Fitting a minibinder to a peroxiredoxin

A phenylalanine sits beside a methionine at the tip of a hairpin on our target, a thioredoxin-dependent peroxiredoxin. Our 88-residue minibinder starts out against this hairpin and the beginning of a neighboring helix. Every structure and binding effect here is computed, not measured.

Target: MVAEGKKAPSFTLPDKDGSKYRLASSEADYTVLFFYPKDNTPGCTIEAKEFSKDINKFKKLNVEVVGVSGGDVDSKVKFAKKHKLKTRLLADKDFKVSQKYGFYGKKSFMGKTFNGIKRSTVILDKNRKVIKVFDRVKPRGHSKEVLEFIRSLTSQ

Starting binder: GFEKREEELAKDVKDFVKKKYGEDYEAEVIVMIERLKDGNLKVFVDIDTKDGDVVSFSLKSDDLKLKDAPALSEKNAEVLKEITKKYL

Predicted complex (target, then binder):
């Protein structure tokens, strides 16, 4: 599982555009990986739309914003098209990357347990060092929270 | 639009959660209602618990069966379906 100050696991996952995203090949100064429970749910839609609204601000800072969730590439294509999302959206179909990062696990509600992605965000530098982990993320305002944190790293 | 219905449904779902967990239980409920191309409505509901676990479900006006709700018992799913159905 990921920890601040440690190198994050590398991975390759399919992107919504049919290409493969290779984390080890990223040239961005920072990579924002936001792990979200499920495509097309209200919270995940708000989160992804807010990151998309801020995408040019992230690009200006040489920051890559990448969404990760379960489901297949077709689900990512449909989700992005429906909501005009502008971030990369990666299909972690078997949850292996989410598990490696420590963001997949047991959830509970009203005495019933189930497994799923826990809404989380990690910020990596260009060497895949974990700069910040946001756990238990609430979707509203999260893109701005991440943007402000990155600006603080660049003395903005 | 659907903003008033979304707010009212979110309140009703939140009231149900408080009835089960107690008045002081903190949960955020987020609702989306959309009109599908065939004219039917689809409602999506997230219950974001105080522990950060998100429970989701959806309901369509032409197929009144809760979908995407693996976290819900049959009893709770039936109650939430009836609450949600009022806004279709």
């Amino acid at each position: 599982m990921v920890a601040e100050g440690k190198k994050a696991p590398s991975f390759t996952l399919p992107d919504k555009d049919g290409s493969k995203y290779r984390l080890a090949s990223s040239e961005a100064d920072y990579t924002v990986l936001f792990f979200y429970p499920k495509d097309n749910t209200p919270g995940c839609t708000i989160e992804a739309k807010e990151f998309s609204k801020d995408i040019n601000k992230f690009k200006k800072l040489n920051v890559e914003v990448v969404g990760v969730s379960g489901g297949d590439v077709d689900s990512k294509v449909k989700f992005a098209k429906k909501h005009k999302l502008k971030t990369r959206l990666l299909a972690d179909k078997d949850f292996k990357v989410s598990q490696k990062y420590g963001f997949y696990g047991k959830k509970s509600f009203m005495g019933k347990t189930f497994n799923g992605i826990k809404r989380s965000t990690v910020i990596l530098d260009k060497n895949r060092k974990v700069i910040k982990v946001f756990d238990r993320v609430k979707p509203r305002g999260h893109s701005k929270e991440v943007l402000e944190f990155i600006r603080s790293l660049t003395s903005q | 639009g659907f903003e008033k219905r979304e707010e009212e449904l979110a309140k009703d779902v939140k009231d149900f959660v408080k009835k089960k967990y107690g008045e002081d239980y903190e949960a955020e409920v987020i609702v989306m209602i959309e009109r599908l191309k065939d004219g039917n409505l689809k409602v999506f509901v997230d219950i974001d618990t105080k522990d950060g676990d998100v429970v989701s479900f959806s309901l369509k006006s032409d197929d009144l069966k809760l979908k995407d709700a693996p976290a819900l018992s049959e009893k709770n799913a039936e109650v939430l379906k009836e609450i949600t159905k009022k806004y279709l």

In the starting model, binder side chains surround the target's F109 and M110, while the binder's sheet covers P42. Each mutant is built on and compared with the working design, the best so far.

Problem: Does D48Q leave the binder holding the target better or worse?

Solution: Better, by prediction. On the binder's second strand, D48 forms a salt bridge with the target's K138. Glutamine gives that up and hydrogen-bonds to the backbone of V137, which probably suits its longer, neutral side chain. Binder V17 also gains contact with F109 and M110. We keep D48Q.

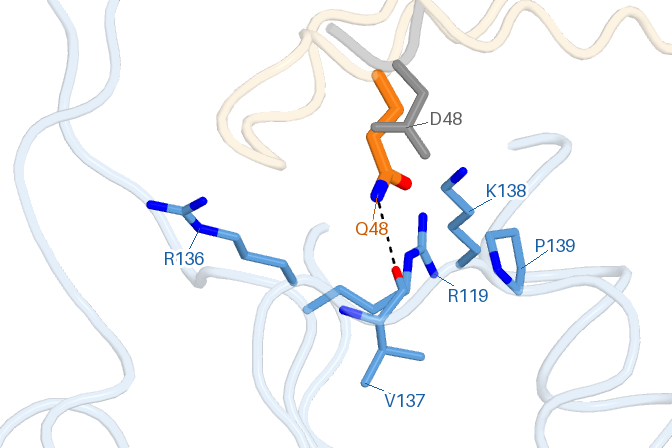
D48Q near target V137 and K138, with the old side chain gray, the new one orange and target residues blue. Throughout, dashed lines are the polar contacts of just the one model drawn; the text follows the consensus of the predictions, so the two can differ.

Problem: Is binding lower or higher after F44S+D46E?

Solution: Predicted binding is higher. Both positions are on the second strand, and serine still touches the target's P42, as phenylalanine did. E46 preserves the aspartate's hydrogen bond to the G43 backbone, adding one to T41 and a salt bridge with R119. Extra reach is a plausible reason, though this mutant cannot separate the substitutions. Both carry forward.

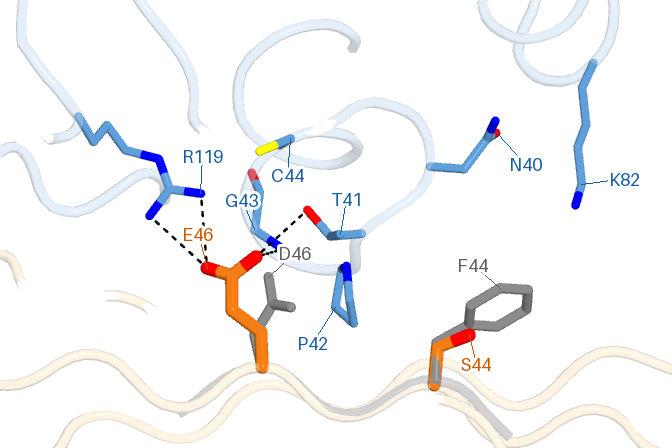
F44S+D46E beside target T41, P42, G43 and R119.

Problem: Does K50E+N76D strengthen the binder's hold?

Solution: Yes, the model expects stronger binding. Loop residue K50 only grazes the target's R136, and glutamate finds no lasting contact. On the second helix, position 76 goes from brushing M110 to resting against it. Binder P70 gains contact with F114, and binder K42 no longer sits near the like-charged K82. These small shifts offer no clear explanation, but both substitutions join the working design.

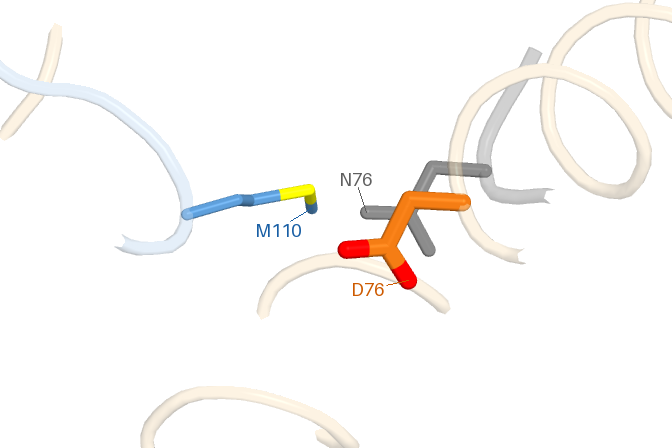
N76D next to target M110.

Problem: Claim: E46S makes a better binder than the working design. Agree or disagree?

Solution: Disagree; it is predicted to bind far worse. Serine still touches the target's P42 but loses the glutamate's bonds to T41, G43 and R119. Short and uncharged, it apparently cannot tie these together. Binder E28 and V54 lose contacts too. E46 stays.

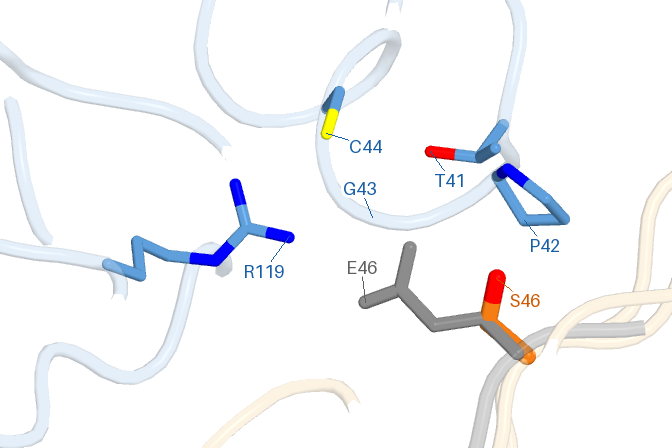
E46S facing target T41, P42, G43 and R119.

Problem: Is binding diminished in F16L+M32T?

Solution: Yes, greatly diminished in the prediction. On the first helix, leucine meets the target's M110 as F16 did. On the first strand, M32 lies against P42 and T45, while threonine has no stable partner. Binder L72 also leaves F109. Losing methionine's long, greasy side chain may matter, but the leucine could share the blame. We keep neither.

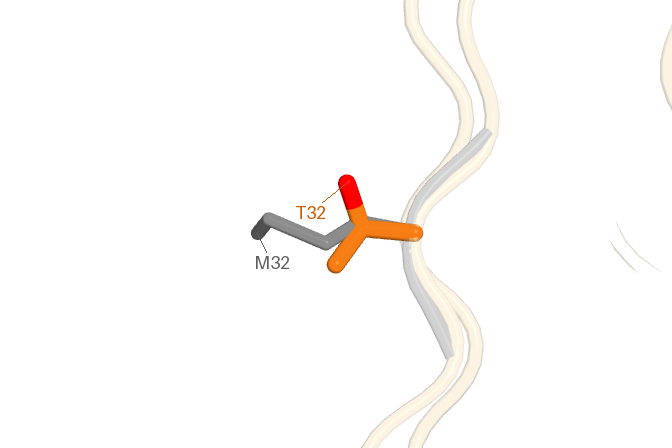
M32T, with the old binder laid onto the new pose and no target residue close enough to draw.

Problem: Is F16V+E46Q better, worse or the same for binding?

Solution: Far worse, as computed. The binder adopts a different pose, in which valine only skims the target's M110 and glutamine holds none of E46's partners. Glutamine has glutamate's length without its charge, suggesting that the pairing with R119 matters, although the smaller residue at 16 clouds that reading. The working design stands.

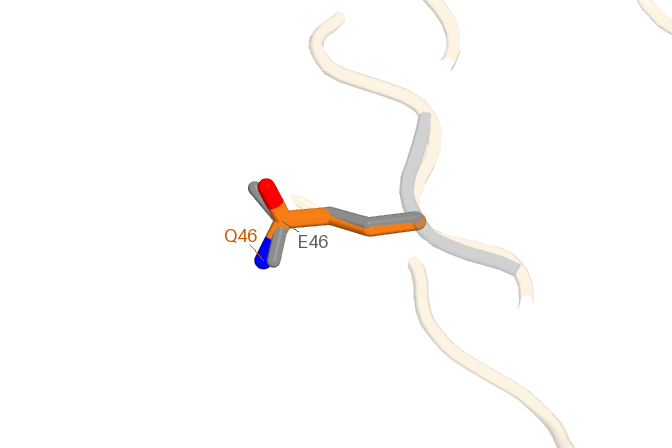
E46Q, with the old binder laid onto the new pose and no target residue near enough to show.

Problem: Does D68Y+A71R leave binding better or worse?

Solution: The prediction is much worse. Both positions lie in the loop after the binder's third strand. Tyrosine gives up D68's salt bridge with the target's K38 and finds no replacement. Arginine reaches F114, where alanine only brushed K112, but binder V17 leaves F109 and V54 loses its backbone bond to K107. The new contact seemingly cannot cover these losses, and we drop both substitutions.

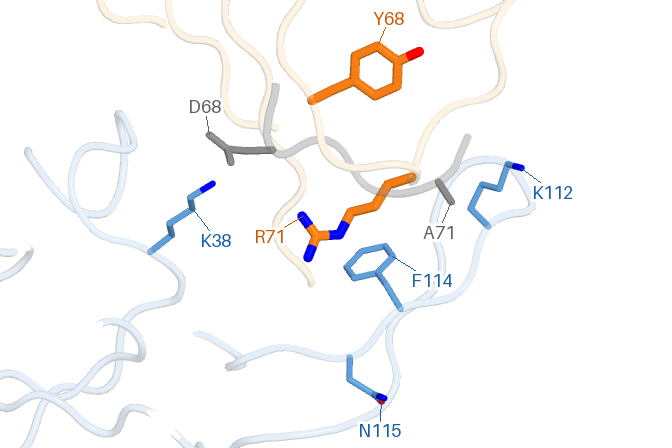
D68Y+A71R with target K38, K112 and F114.

Problem: Is binding lower or higher after V45W+A71Y?

Solution: It is expected to be lower. On the second strand, tryptophan has no more contact with the target's P42 than valine's faint touch. Y71 reaches F114, but binder P70 loses that ring, V17 loses F109 and M32 loses T45. The added bulk may displace existing packing, even though binder F57 now meets F109. Neither substitution stays.

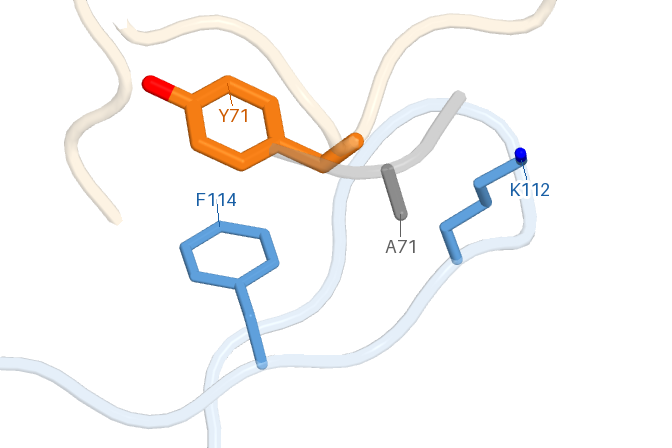
A71Y beside target K112 and F114.

Problem: Does P70D strengthen the hold on the target?

Solution: No, modelled binding gets weaker. This loop proline rests on the target's F114, whereas the aspartate instead makes a backbone hydrogen bond to K112. Other contacts shift both ways. Proline's stiff, nonpolar ring is probably the better neighbor for an aromatic, and we retain it.

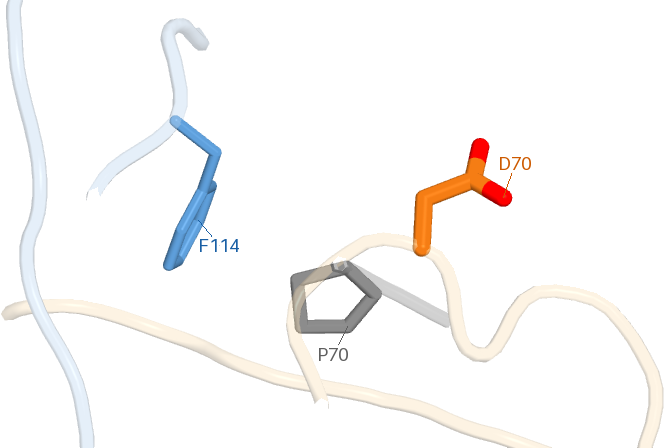
P70D next to target F114.

Problem: Claim: I47D+L72F improves on the working design. Agree or disagree?

Solution: Disagree; predicted binding is far worse. I47 on the second strand and L72 in the loop both press against the target's F109. The mutant cannot be placed reliably, so its contacts are unknown. A charge in this oily patch is likely costly, and the larger ring could crowd it. We discard both.

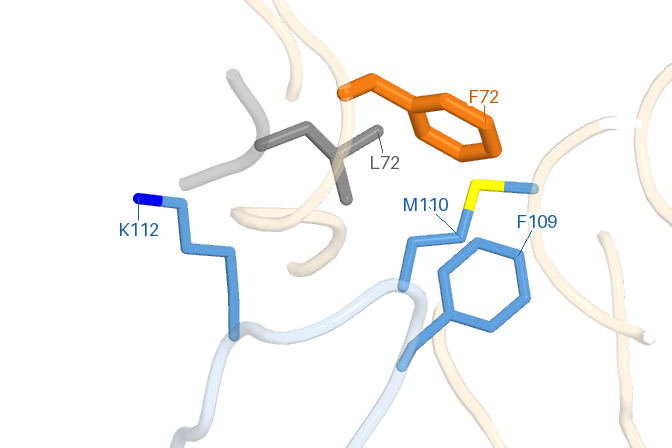
L72F near target F109, M110 and K112, with the mutant laid onto the earlier design's pose.

Problem: Is binding diminished in V17H+V54F?

Solution: Yes, sharply, according to the model. Histidine on the first helix still touches the target's F109, and phenylalanine on the third strand still touches P37. However, position 54 loses its backbone bond to K107, and binder V55 and P70 leave F114. Either larger side chain might be unsettling the fit, so both valines remain.

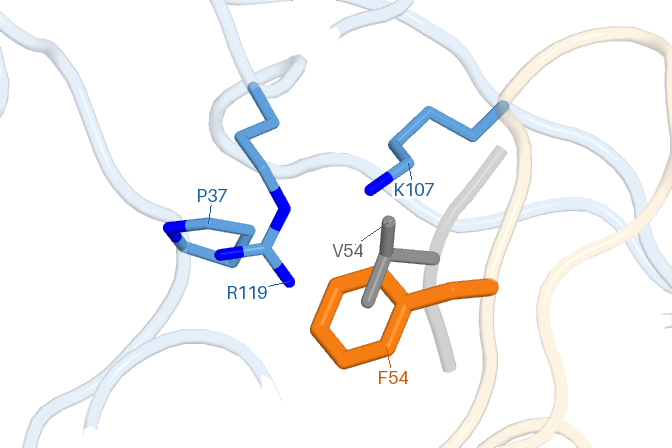
V54F among target P37, K107 and R119.

Problem: Is D68H better, worse or the same as the working design?

Solution: Worse, by prediction. Histidine loses the aspartate's packing and salt bridge with the target's K38, and no other contact changes. Together with the earlier tyrosine, this suggests that the lysine wants an acidic partner. D68 stays.

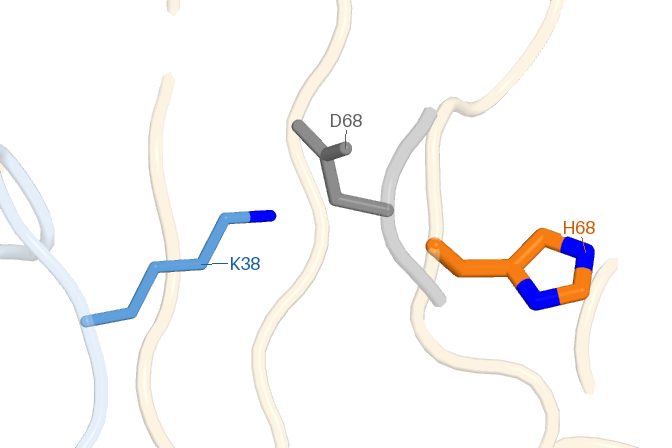
D68H opposite target K38.

Problem: Does E28D+V55I leave binding better or worse?

Solution: Neither; computed binding looks about equal. The shorter acid on the first strand still pairs with the target's K138, and isoleucine on the third strand covers F109 and F114 as valine does. Each preserves the original chemistry. The working design is unchanged.

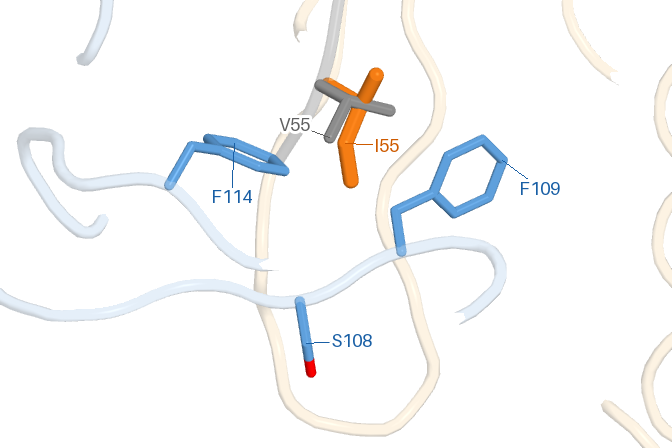
V55I against target F109 and F114.

Problem: Is binding lower or higher after Q48N?

Solution: Lower, the model predicts. Asparagine loses the hydrogen bond to the target's V137 backbone and only brushes R119 and P139, while binder E28 loses its salt bridge with K138. Like the original aspartate, asparagine is a carbon shorter than glutamine, so reach seems to count here. We keep Q48.

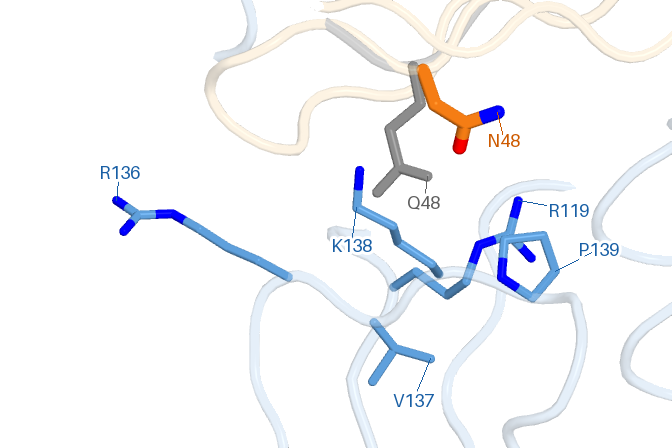
Q48N near target R119, V137 and P139.

Problem: Does E28D+E34D strengthen the binder's hold?

Solution: No, predicted binding stays roughly where it was. These first-strand acids keep their salt bridges, position 28 with the target's K138 and position 34 with K82, though D28 packs less against its partner. Flexible lysines can presumably accommodate either length. The glutamates stay.

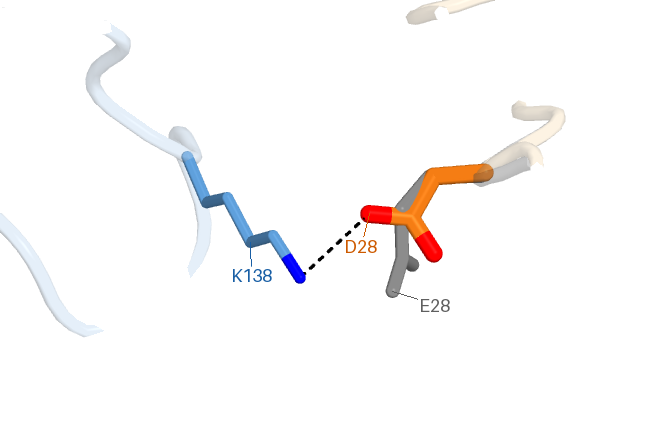
E28D beside target K138.

Problem: Claim: Y21F binds better than the working design. Agree or disagree?

Solution: Disagree; it is expected to bind worse. The ring on the first helix still meets the target's M110, but without the hydroxyl it cannot hydrogen-bond to that residue's backbone. Binder V17, E46 and P70 also lose some packing, so the bond may help seat the binder. Y21 remains.

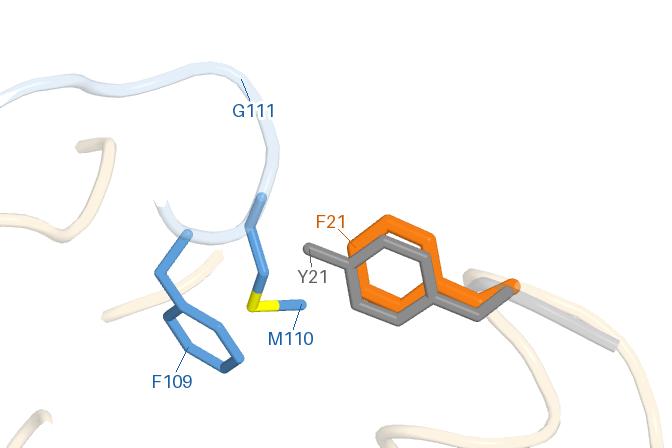
Y21F by target F109, M110 and G111.

The best design is therefore D48Q+F44S+D46E+K50E+N76D. It is predicted to bind far better than the starting binder, with a confidently modelled interface.

Final binder: GFEKREEELAKDVKDFVKKKYGEDYEAEVIVMIERLKDGNLKVSVEIQTEDGDVVSFSLKSDDLKLKDAPALSEKDAEVLKEITKKYL

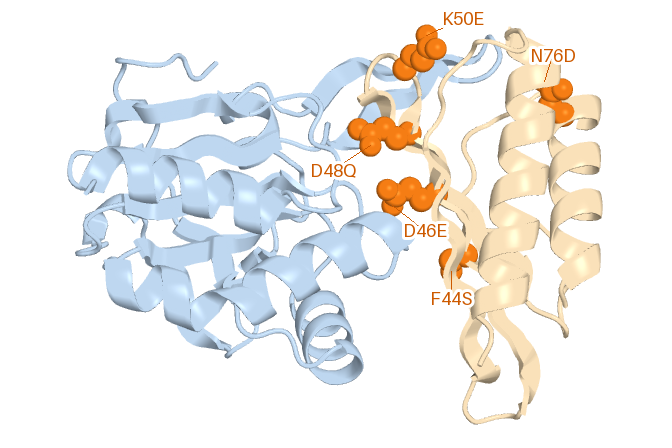
The final complex, with the target pale blue, the binder pale orange and side chains that differ from the start as orange spheres.

What does this target want? Around its F109, M110 and F114, the predictions favor a snug, largely nonpolar cradle: binder F16, V17, I47, P70 and L72, valine or isoleucine at 55, and Y21 with its hydroxyl. Binder I30 and M32 cover P42. Several of these positions change only in pairs or not at all, so their individual roles are less certain.

The predicted polar preferences are glutamate at binder 46 for the target's T41, G43 and R119, glutamine at 48 for the V137 backbone, and aspartate at 68 for K38. Either acid appears to serve at 28 and 34, opposite K138 and K82. The predictions argue against shortening 46 or 48, removing the charge at 46 or 68, and placing an acid at 70. More tentatively, they disfavor a charge at 47 and extra bulk at 17, 45, 54, 71 or 72.